Side-chain swaps in a minibinder against TRM112

The target was the multifunctional methyltransferase subunit TRM112.

Target sequence: MRIITHNMLQCHVKGCNVDNFPLQIQDAEVETIEADFSSGFIRRLIPKIHWPAFVHTALSIGIDILPETLPEEPNEELLHLIHKVALETRVKQGKMVCLGCKHEYVITNGIPNMLLQENEV

Starting binder sequence: NVLNYPYFLEKARPYVEIYKESPNRPSFRELMREELGVSNPKHVEKIRRAAKEKFGFTEEDVQ

Folding the sequences together gives this model.
């Protein structure tokens, strides 16, 4: 699961309407997989990032290279840092926990299981 | 396990929007499997068709 993927996911258990985003990553096995850099792509990605959740999640997996506040005009260095964290950083094994309802979404072989049981939908 | 269809349809939108301009664009089937854990071909095709209708994606956007 890429970190940009995590930034877009929320809990969807029936009746879970409080603290359903971001999901808390736990027991993470993190890997780096290289991807081609495009400054234009990263600039278009930035408005779609929930920045506070992105920084908080990066910190929770041991990544502290991101600024707390997103500058209005990100320089080239920051674009490369965003690319590295968002696209090249993956959770291979672990879980995401909803802080609102405590539901667990297991990550196996880089794939989050976002399916629910019938009584949870 | 069941598919929460409204959720997966709404989550497919930002992935298609992000990756349609990517230099290494994955297929829609690959996106749904790798990012959302949706591997059933009938579910993927239902979501693909609905994403075109609801969000105006082209065939190229969801290939």

All structures and binding outcomes described here were computational predictions, and none was measured.

1. The first candidate made the swaps Tyr19→Phe, Glu21→His and Leu36→Phe in the starting binder, which served as the template, or best design so far. Tyr19 had hydrogen-bonded to target Arg2, Glu21 had formed a salt bridge with target Arg44, and Leu36 had grazed target Leu9. The combination was predicted to be neutral and was not kept. Phe19 lay against target Phe41 and Leu87, and Phe36 against Leu9, but His21 scarcely reached Arg44. New nonpolar contact may have offset the lost polar bonds.

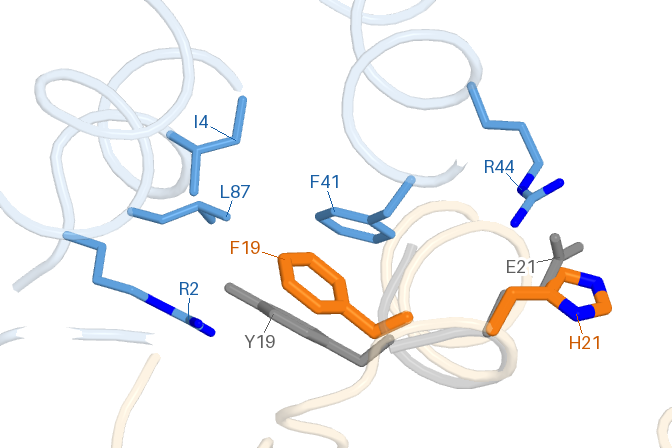
Tyr19→Phe and Glu21→His near target Arg2, Phe41, Arg44 and Leu87, with old side chains in gray, new ones in orange and target residues in blue. In every panel, a dashed line is a polar contact in that particular model; the description keeps to bonds found in a majority of the models.

2. Asn1→Gln lengthened the binder's first residue, which had rested on target Leu115. The prediction put this candidate level with the template, which was retained. The longer amide reached target Asn113 with a hydrogen bond and also touched Leu116, while binder Phe8 lost contact with target His12. A bond at a mobile chain end was perhaps worth little.

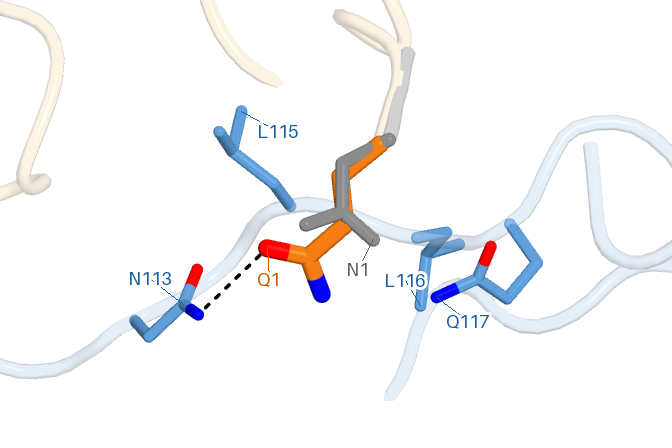
Asn1→Gln beside target Asn113, Leu115 and Leu116.

3. Asn1→Met was paired with Ile18→Glu. Asn1 had touched target Leu115, and Ile18, in the binder's first helix, had nestled among target Phe41, Leu45 and Lys48. The pair was predicted to impair binding. Met1 spread along target Leu115 to Gln117, whereas Glu18 kept only Phe41. The cost of placing a carboxylate in a largely nonpolar patch was the likelier cause, although neither swap was tried alone.

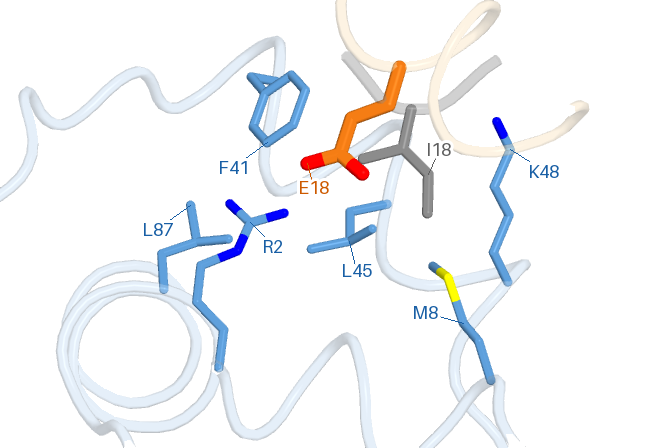
Ile18→Glu among target Phe41, Leu45 and Lys48.

4. This candidate combined Lys11→Glu in the first helix with Arg33→Tyr and Glu35→Ile in the second. Lys11 had hydrogen-bonded to target Gln10 and the Met8 backbone, and Arg33 had brushed target Ile111. Glu35 had formed a salt bridge with target Arg2 and a hydrogen bond with Thr5. The swaps were predicted to be strongly deleterious, and the binder could no longer be placed reliably on the target. Losing polar anchors on both helices was a plausible reason, but their separate costs remained unknown.

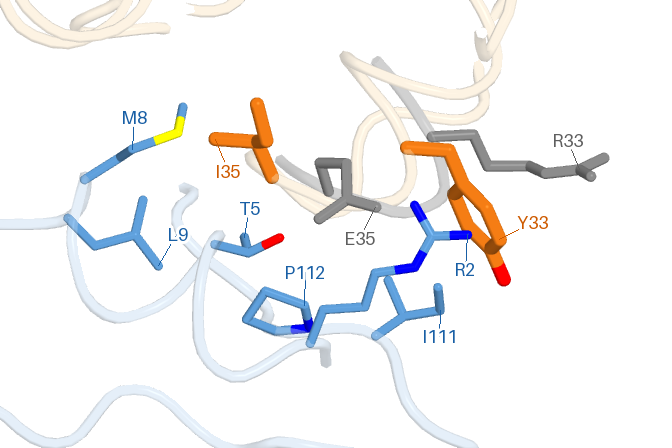
Glu35→Ile and Arg33→Tyr with target Arg2, Thr5 and Ile111.

5. Leu36→Phe was tried alone, at a second-helix position that had only skimmed target Leu9, Pro112 and Met114. It was predicted to be neutral, and the template stayed as it was. The ring settled on Leu9, and binder Tyr15 and Gly37 gained hydrogen bonds to the target backbone, while binder Tyr7 lost target Met114. The site apparently had room for a larger group without rewarding it.

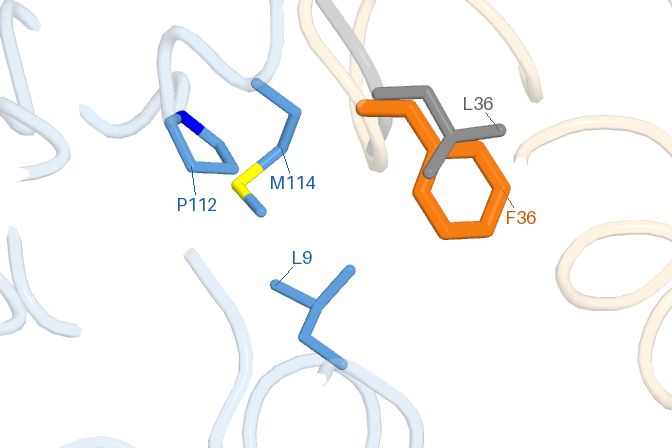
Leu36→Phe next to target Leu9, Pro112 and Met114.

6. Val2→Leu, Phe8→Leu and Ser22→Val came together. Val2 had shared a backbone hydrogen bond with target Leu116 and touched Glu118 and Val121. Phe8 had lain against target His12, Met114 and Leu115, and Ser22 had just reached target Phe41. The candidate came out behind in the prediction. Val22 made firmer contact with Phe41, but Leu2 and Leu8 only grazed Leu115, and binder Leu3 took over the contacts with Glu118 and Val121. The binder's N-terminal segment seemed to have slipped out of register, giving up its backbone pairing.

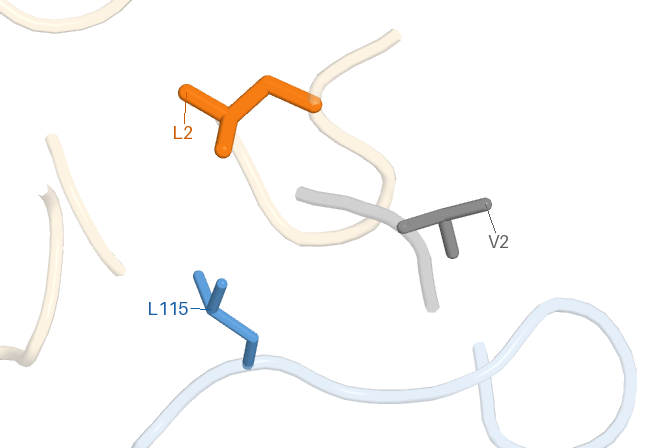
Val2→Leu near target Leu115, with the old binder laid onto the new pose.

7. Asn1→Gln and Tyr19→Phe were combined, replacing residues that had touched target Leu115 and hydrogen-bonded to target Arg2, respectively. The pair was predicted to improve binding and became the template. Gln1 again bonded to target Asn113, Phe19 rested against target Arg2 and Leu87, and binder Leu3 met Leu115. Since Gln1 alone had been neutral, the gain probably depended on Phe19, whose ring could occupy a partly nonpolar site with no hydroxyl to satisfy. In the first candidate, losing the Glu21 salt bridge may have masked this benefit.

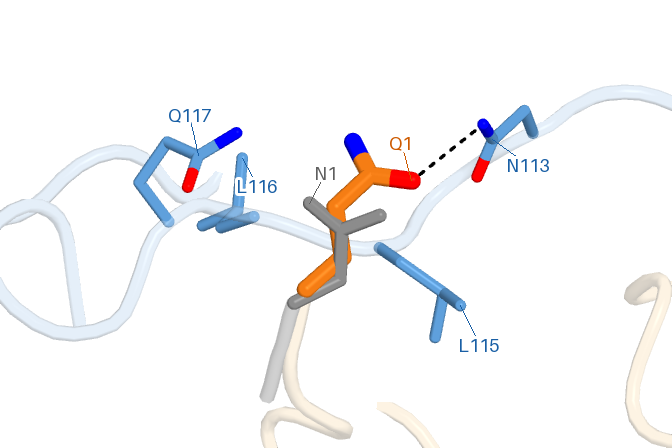
Asn1→Gln alongside target Asn113, Leu115, Leu116 and Gln117.

8. Phe8→Trp and Asn24→Arg enlarged a first-helix residue that had touched target Met114 and a loop residue that had hydrogen-bonded to target Asp36. Together they were predicted to be deleterious. Trp8 kept Met114 and added target Leu9, but Arg24 found no lasting partner, despite having a charge opposite to that of Asp36. Either the lost loop bond or the bulk of the indole could have been responsible.

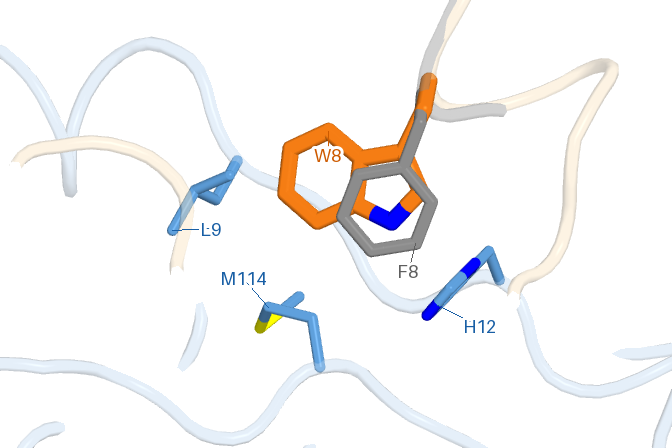
Phe8→Trp with target Leu9, His12 and Met114.

9. Gly37→Tyr added a side chain to the loop after the second helix, where glycine had made only glancing contact with target Ile111 and Pro112. This candidate came out ahead in the prediction and was adopted as the template. The ring lay against target Met1, Thr5, Ile111 and Pro112, and the tyrosine hydrogen-bonded to the backbone of Arg2. Filling this space apparently outweighed losses elsewhere, including the salt bridge from binder Glu21 to target Arg44.

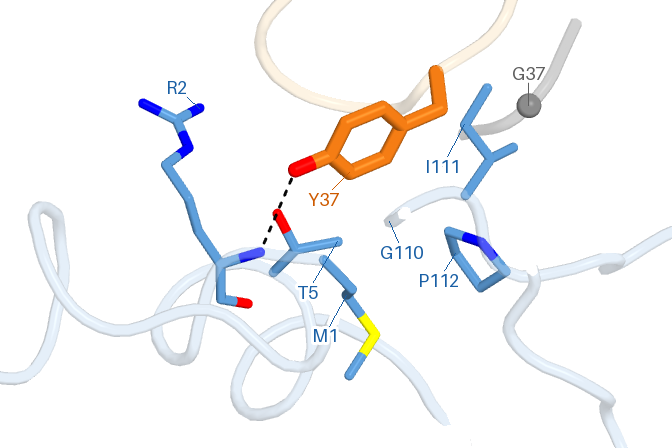
Gly37→Tyr among target Met1, Arg2, Thr5, Ile111 and Pro112.

10. Tyr7→Leu, Tyr15→Val and Glu17→Gln all fell in the first helix. Tyr7 had covered target Leu9, Gln10, His12 and Met114 while bonding to the Gln10 backbone. Tyr15 had touched target Met8, and Glu17 had formed a salt bridge with target Lys48. Binding was predicted to be severely impaired, and no dependable arrangement of the complex emerged. Leucine could supply neither the broad ring nor the hydroxyl of Tyr7, and valine is a poor helix former, so several effects may have added up.

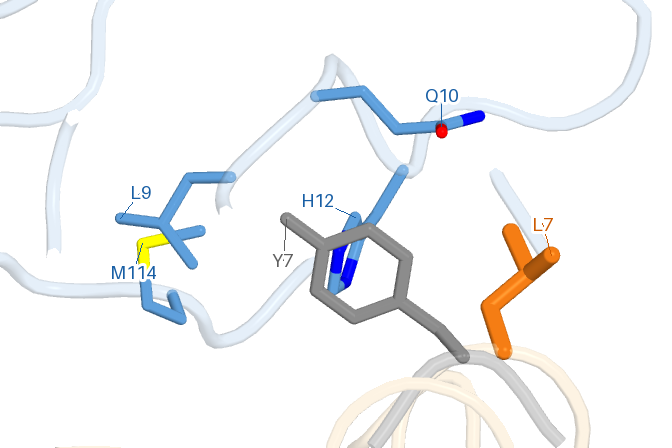
Tyr7→Leu with target Leu9, Gln10, His12 and Met114.

11. Ile18→Leu moved the branch point of a side chain lodged against target Phe41, Arg44, Leu45 and Lys48. Predicted binding was essentially unchanged, and isoleucine stayed. Leucine touched the same residues, although a hydrogen bond from the binder backbone to Arg44 disappeared. Taken with the earlier glutamate candidate, this suggested that nonpolar character mattered more here than exact shape.

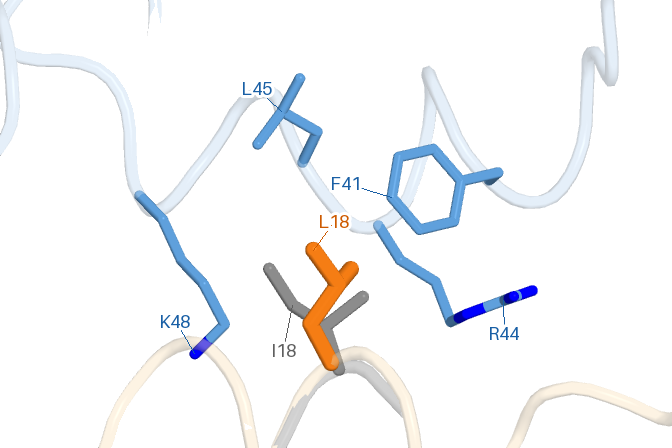
Ile18→Leu against target Phe41, Arg44, Leu45 and Lys48.

12. Gln1→Asn restored the original first residue in place of one that had bonded to target Asn113 and touched Leu115 and Leu116. The reversal was predicted to be neutral, so the template kept Gln1. Asparagine held on to the leucines but lost the hydrogen bond. That bond therefore seemed dispensable, which supported Phe19 as the source of the seventh candidate's gain.

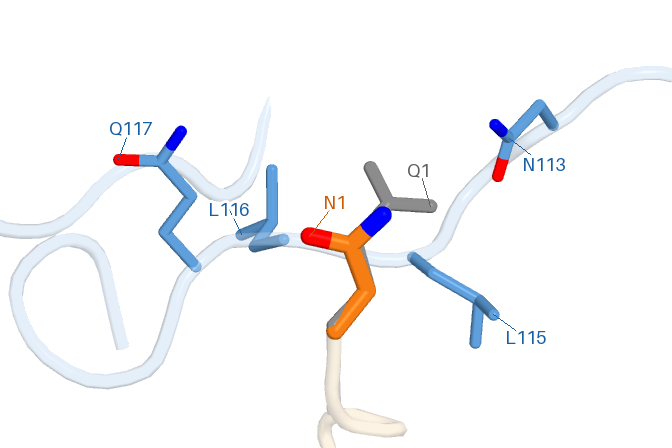
Gln1→Asn beside target Asn113, Leu115 and Leu116.

13. The next swaps were Leu3→Trp, Phe8→Ile and Lys11→Leu. Leu3 had rested on target Leu115 and Phe8 on target Met114, while Lys11 had hydrogen-bonded to target Gln10 and the Met8 backbone. In the prediction this candidate came out far behind. Trp3 stayed on Leu115, but Ile8 had no stable contact, and Leu11 touched target Met8 and Leu9 without hydrogen bonds. Loss of the lysine's amino group and of the phenyl ring offered a likely explanation, though their shares could not be separated.

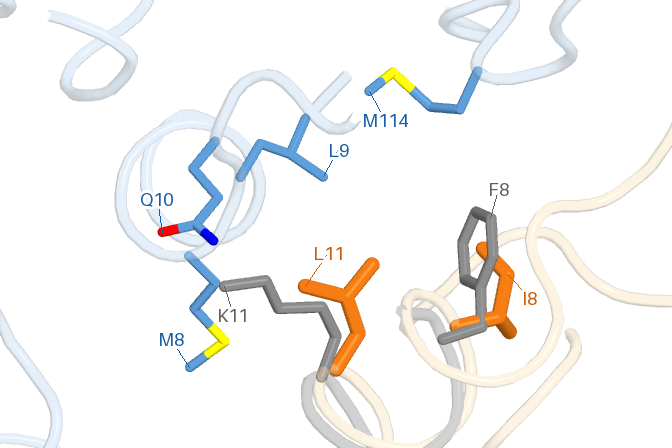
Lys11→Leu and Phe8→Ile near target Met8, Leu9, Gln10 and Met114.

14. Val2→Ile, Ser22→Trp and Tyr37→Trp each enlarged a loop residue. Val2 had paired with the backbone of target Leu116, Ser22 had bonded to target Arg44, and Tyr37 had spanned target Met1, Arg2, Thr5, Ile111 and Pro112. The set was predicted to be highly deleterious. Ile2 preserved the backbone pairing, and Trp22 traded its hydrogen bond for contact with target Ala35, Phe41 and Leu87. Trp37 retained only Ile111 and Pro112. Contacts along the binder's first helix also shifted, suggesting that one or both indoles had disturbed its seating.

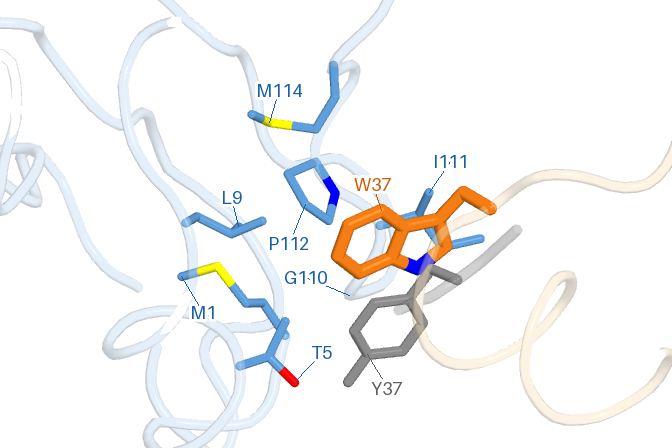
Tyr37→Trp with target Met1, Thr5, Ile111 and Pro112.

15. Tyr7→Gln and Tyr37→Leu replaced two rings that had each combined broad contact with a hydrogen bond to the target backbone, at Gln10 and Arg2 respectively. These swaps were predicted to impair binding greatly, leaving the binder's position uncertain. Removing aromatic support at separate sites may have been too costly. Tyr7 had also been replaced in the tenth candidate, with a similar result, which implicated it without isolating it.

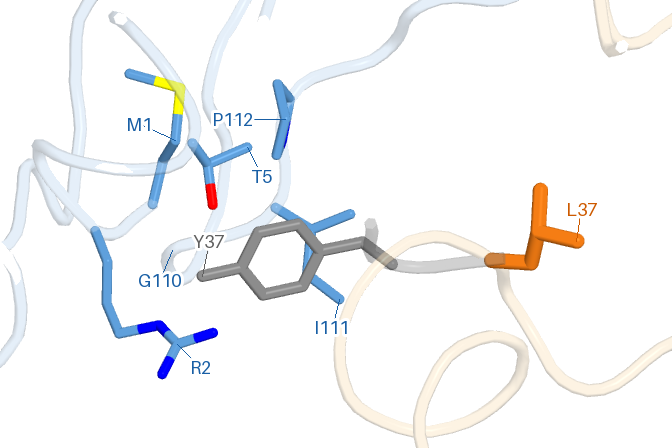
Tyr37→Leu near target Arg2, Thr5, Ile111 and Pro112, with the variant laid onto the earlier design's pose.

16. Glu35→Asp shortened a second-helix residue that had made a salt bridge with target Arg2 and a backbone hydrogen bond to target Thr5. The candidate came out far behind the template in the prediction. Aspartate kept the salt bridge, but the bond to Thr5 was gone. Charge alone was evidently insufficient, and the shorter side chain may have reached Arg2 only by displacing the binder backbone. The modest change in contacts did not fully explain so large a penalty.

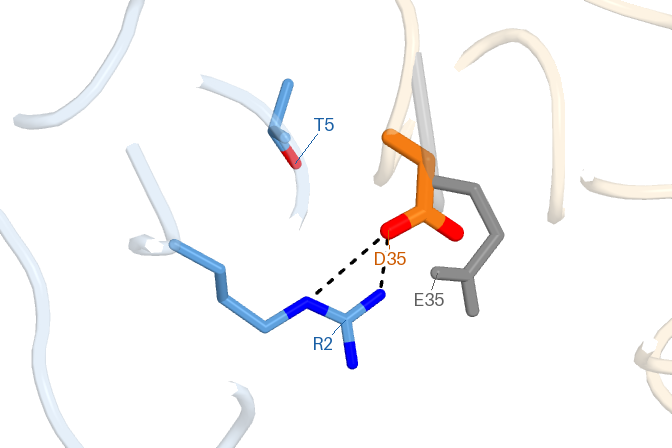
Glu35→Asp facing target Arg2 and Thr5.

17. Pro14→Ile and Tyr15→Leu in the first helix were joined by Tyr37→Gly. Pro14 had touched target Lys48, Tyr15 had touched target Met8, and Tyr37 had filled the space beside target Thr5, Ile111 and Pro112. The combination was predicted to be beneficial and became the template. Ile14 and binder Ile18 now met Met8, and Leu15 lay on Thr5, while Gly37 made little contact and binder Glu17 lost its salt bridge with Lys48. Replacing proline may have regularized the helix and improved its aliphatic fit. Because glycine had earlier trailed tyrosine at position 37, the helix swaps were the likelier source of the gain, though neither was isolated.

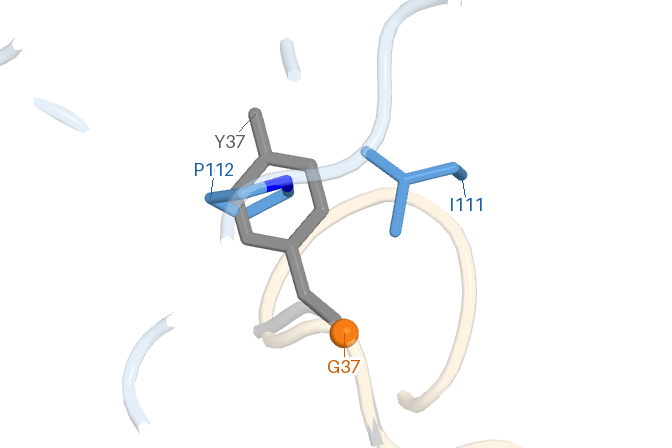
Tyr37→Gly near target Ile111 and Pro112, with the old binder laid onto the new pose.

18. This candidate carried Leu3→Phe, Asn24→Asp and Ala50→Gly. Leu3 had lain on target Leu115, Asn24 had bonded to the side chain and backbone of target Asp36, and Ala50, in the third helix, had lacked any regular target contact. The outcome was predicted to be neutral, and no swap was kept. Phe3 only brushed Leu115, and Asp24 kept the backbone bond while bringing its negative charge close to Asp36. Exposure to solvent may have softened the repulsion.

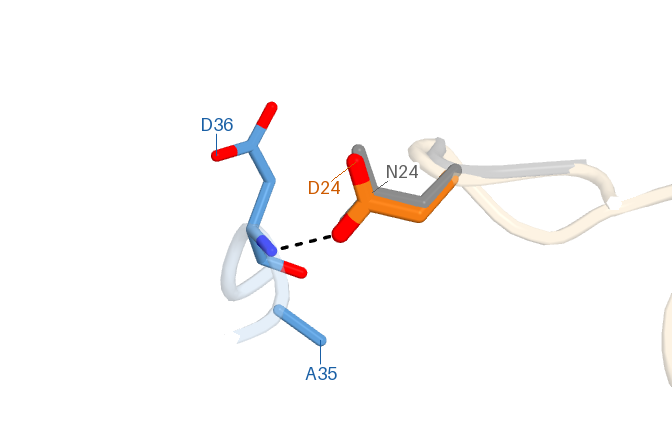
Asn24→Asp beside target Ala35 and Asp36.

19. Asn24→Asp was tried with Tyr5→Leu and Asn40→Asp. Of the old residues, only Asn24 had consistently engaged the target, at Asp36. The candidate came out even in the prediction, and the template stood. Asp24 again held the backbone of Asp36 despite the like charges. That surviving bond, and the lack of target contact at binder positions 5 and 40, probably accounted for the tolerance.

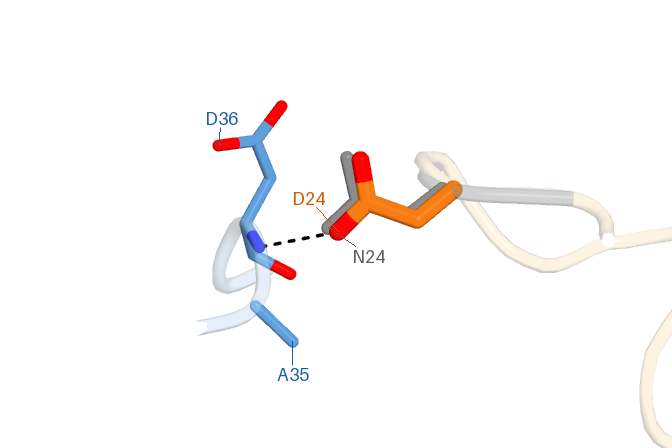
Asn24→Asp with target Ala35 and Asp36.

The best design overall was the seventeenth candidate, which came out far ahead of the starting binder in the prediction. It carried Asn1→Gln, Pro14→Ile, Tyr15→Leu and Tyr19→Phe, with position 37 back at glycine, and its interface was modelled with confidence.

Final binder sequence: QVLNYPYFLEKARILVEIFKESPNRPSFRELMREELGVSNPKHVEKIRRAAKEKFGFTEEDVQ

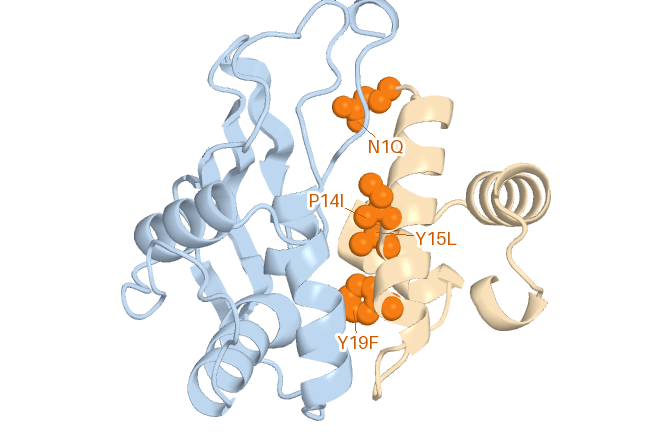
The whole final complex, with the target in pale blue, the binder in pale orange and the side chains that differ from the start as orange spheres.

Against TRM112, the predictions favored a first helix with a nonpolar face: binder Ile14 on target Met8, Leu15 on target Thr5, isoleucine or leucine at position 18 against target Phe41 and Leu45, and Phe19 against target Ile4 and Leu87. Around that face they favored polar groups of suitable reach. The clearest case was binder Glu35 at target Arg2 and Thr5, where even aspartate was costly. Combined swaps also argued for keeping binder Tyr7 and Lys11 bonded to the target's Met8 to Gln10 stretch, Phe8 on target Met114, and Val2 paired with the backbone of target Leu116.

Binder position 1 accepted either amide, position 24 asparagine or aspartate, and position 36 leucine or phenylalanine. Tyrosine at position 37 helped in one setting but was not required once the first helix had changed. The predictions disfavored shortening Glu35, along with candidates that put a charge at position 18, replaced Tyr7, Phe8 or Lys11, or introduced tryptophans at positions 22 and 37 together.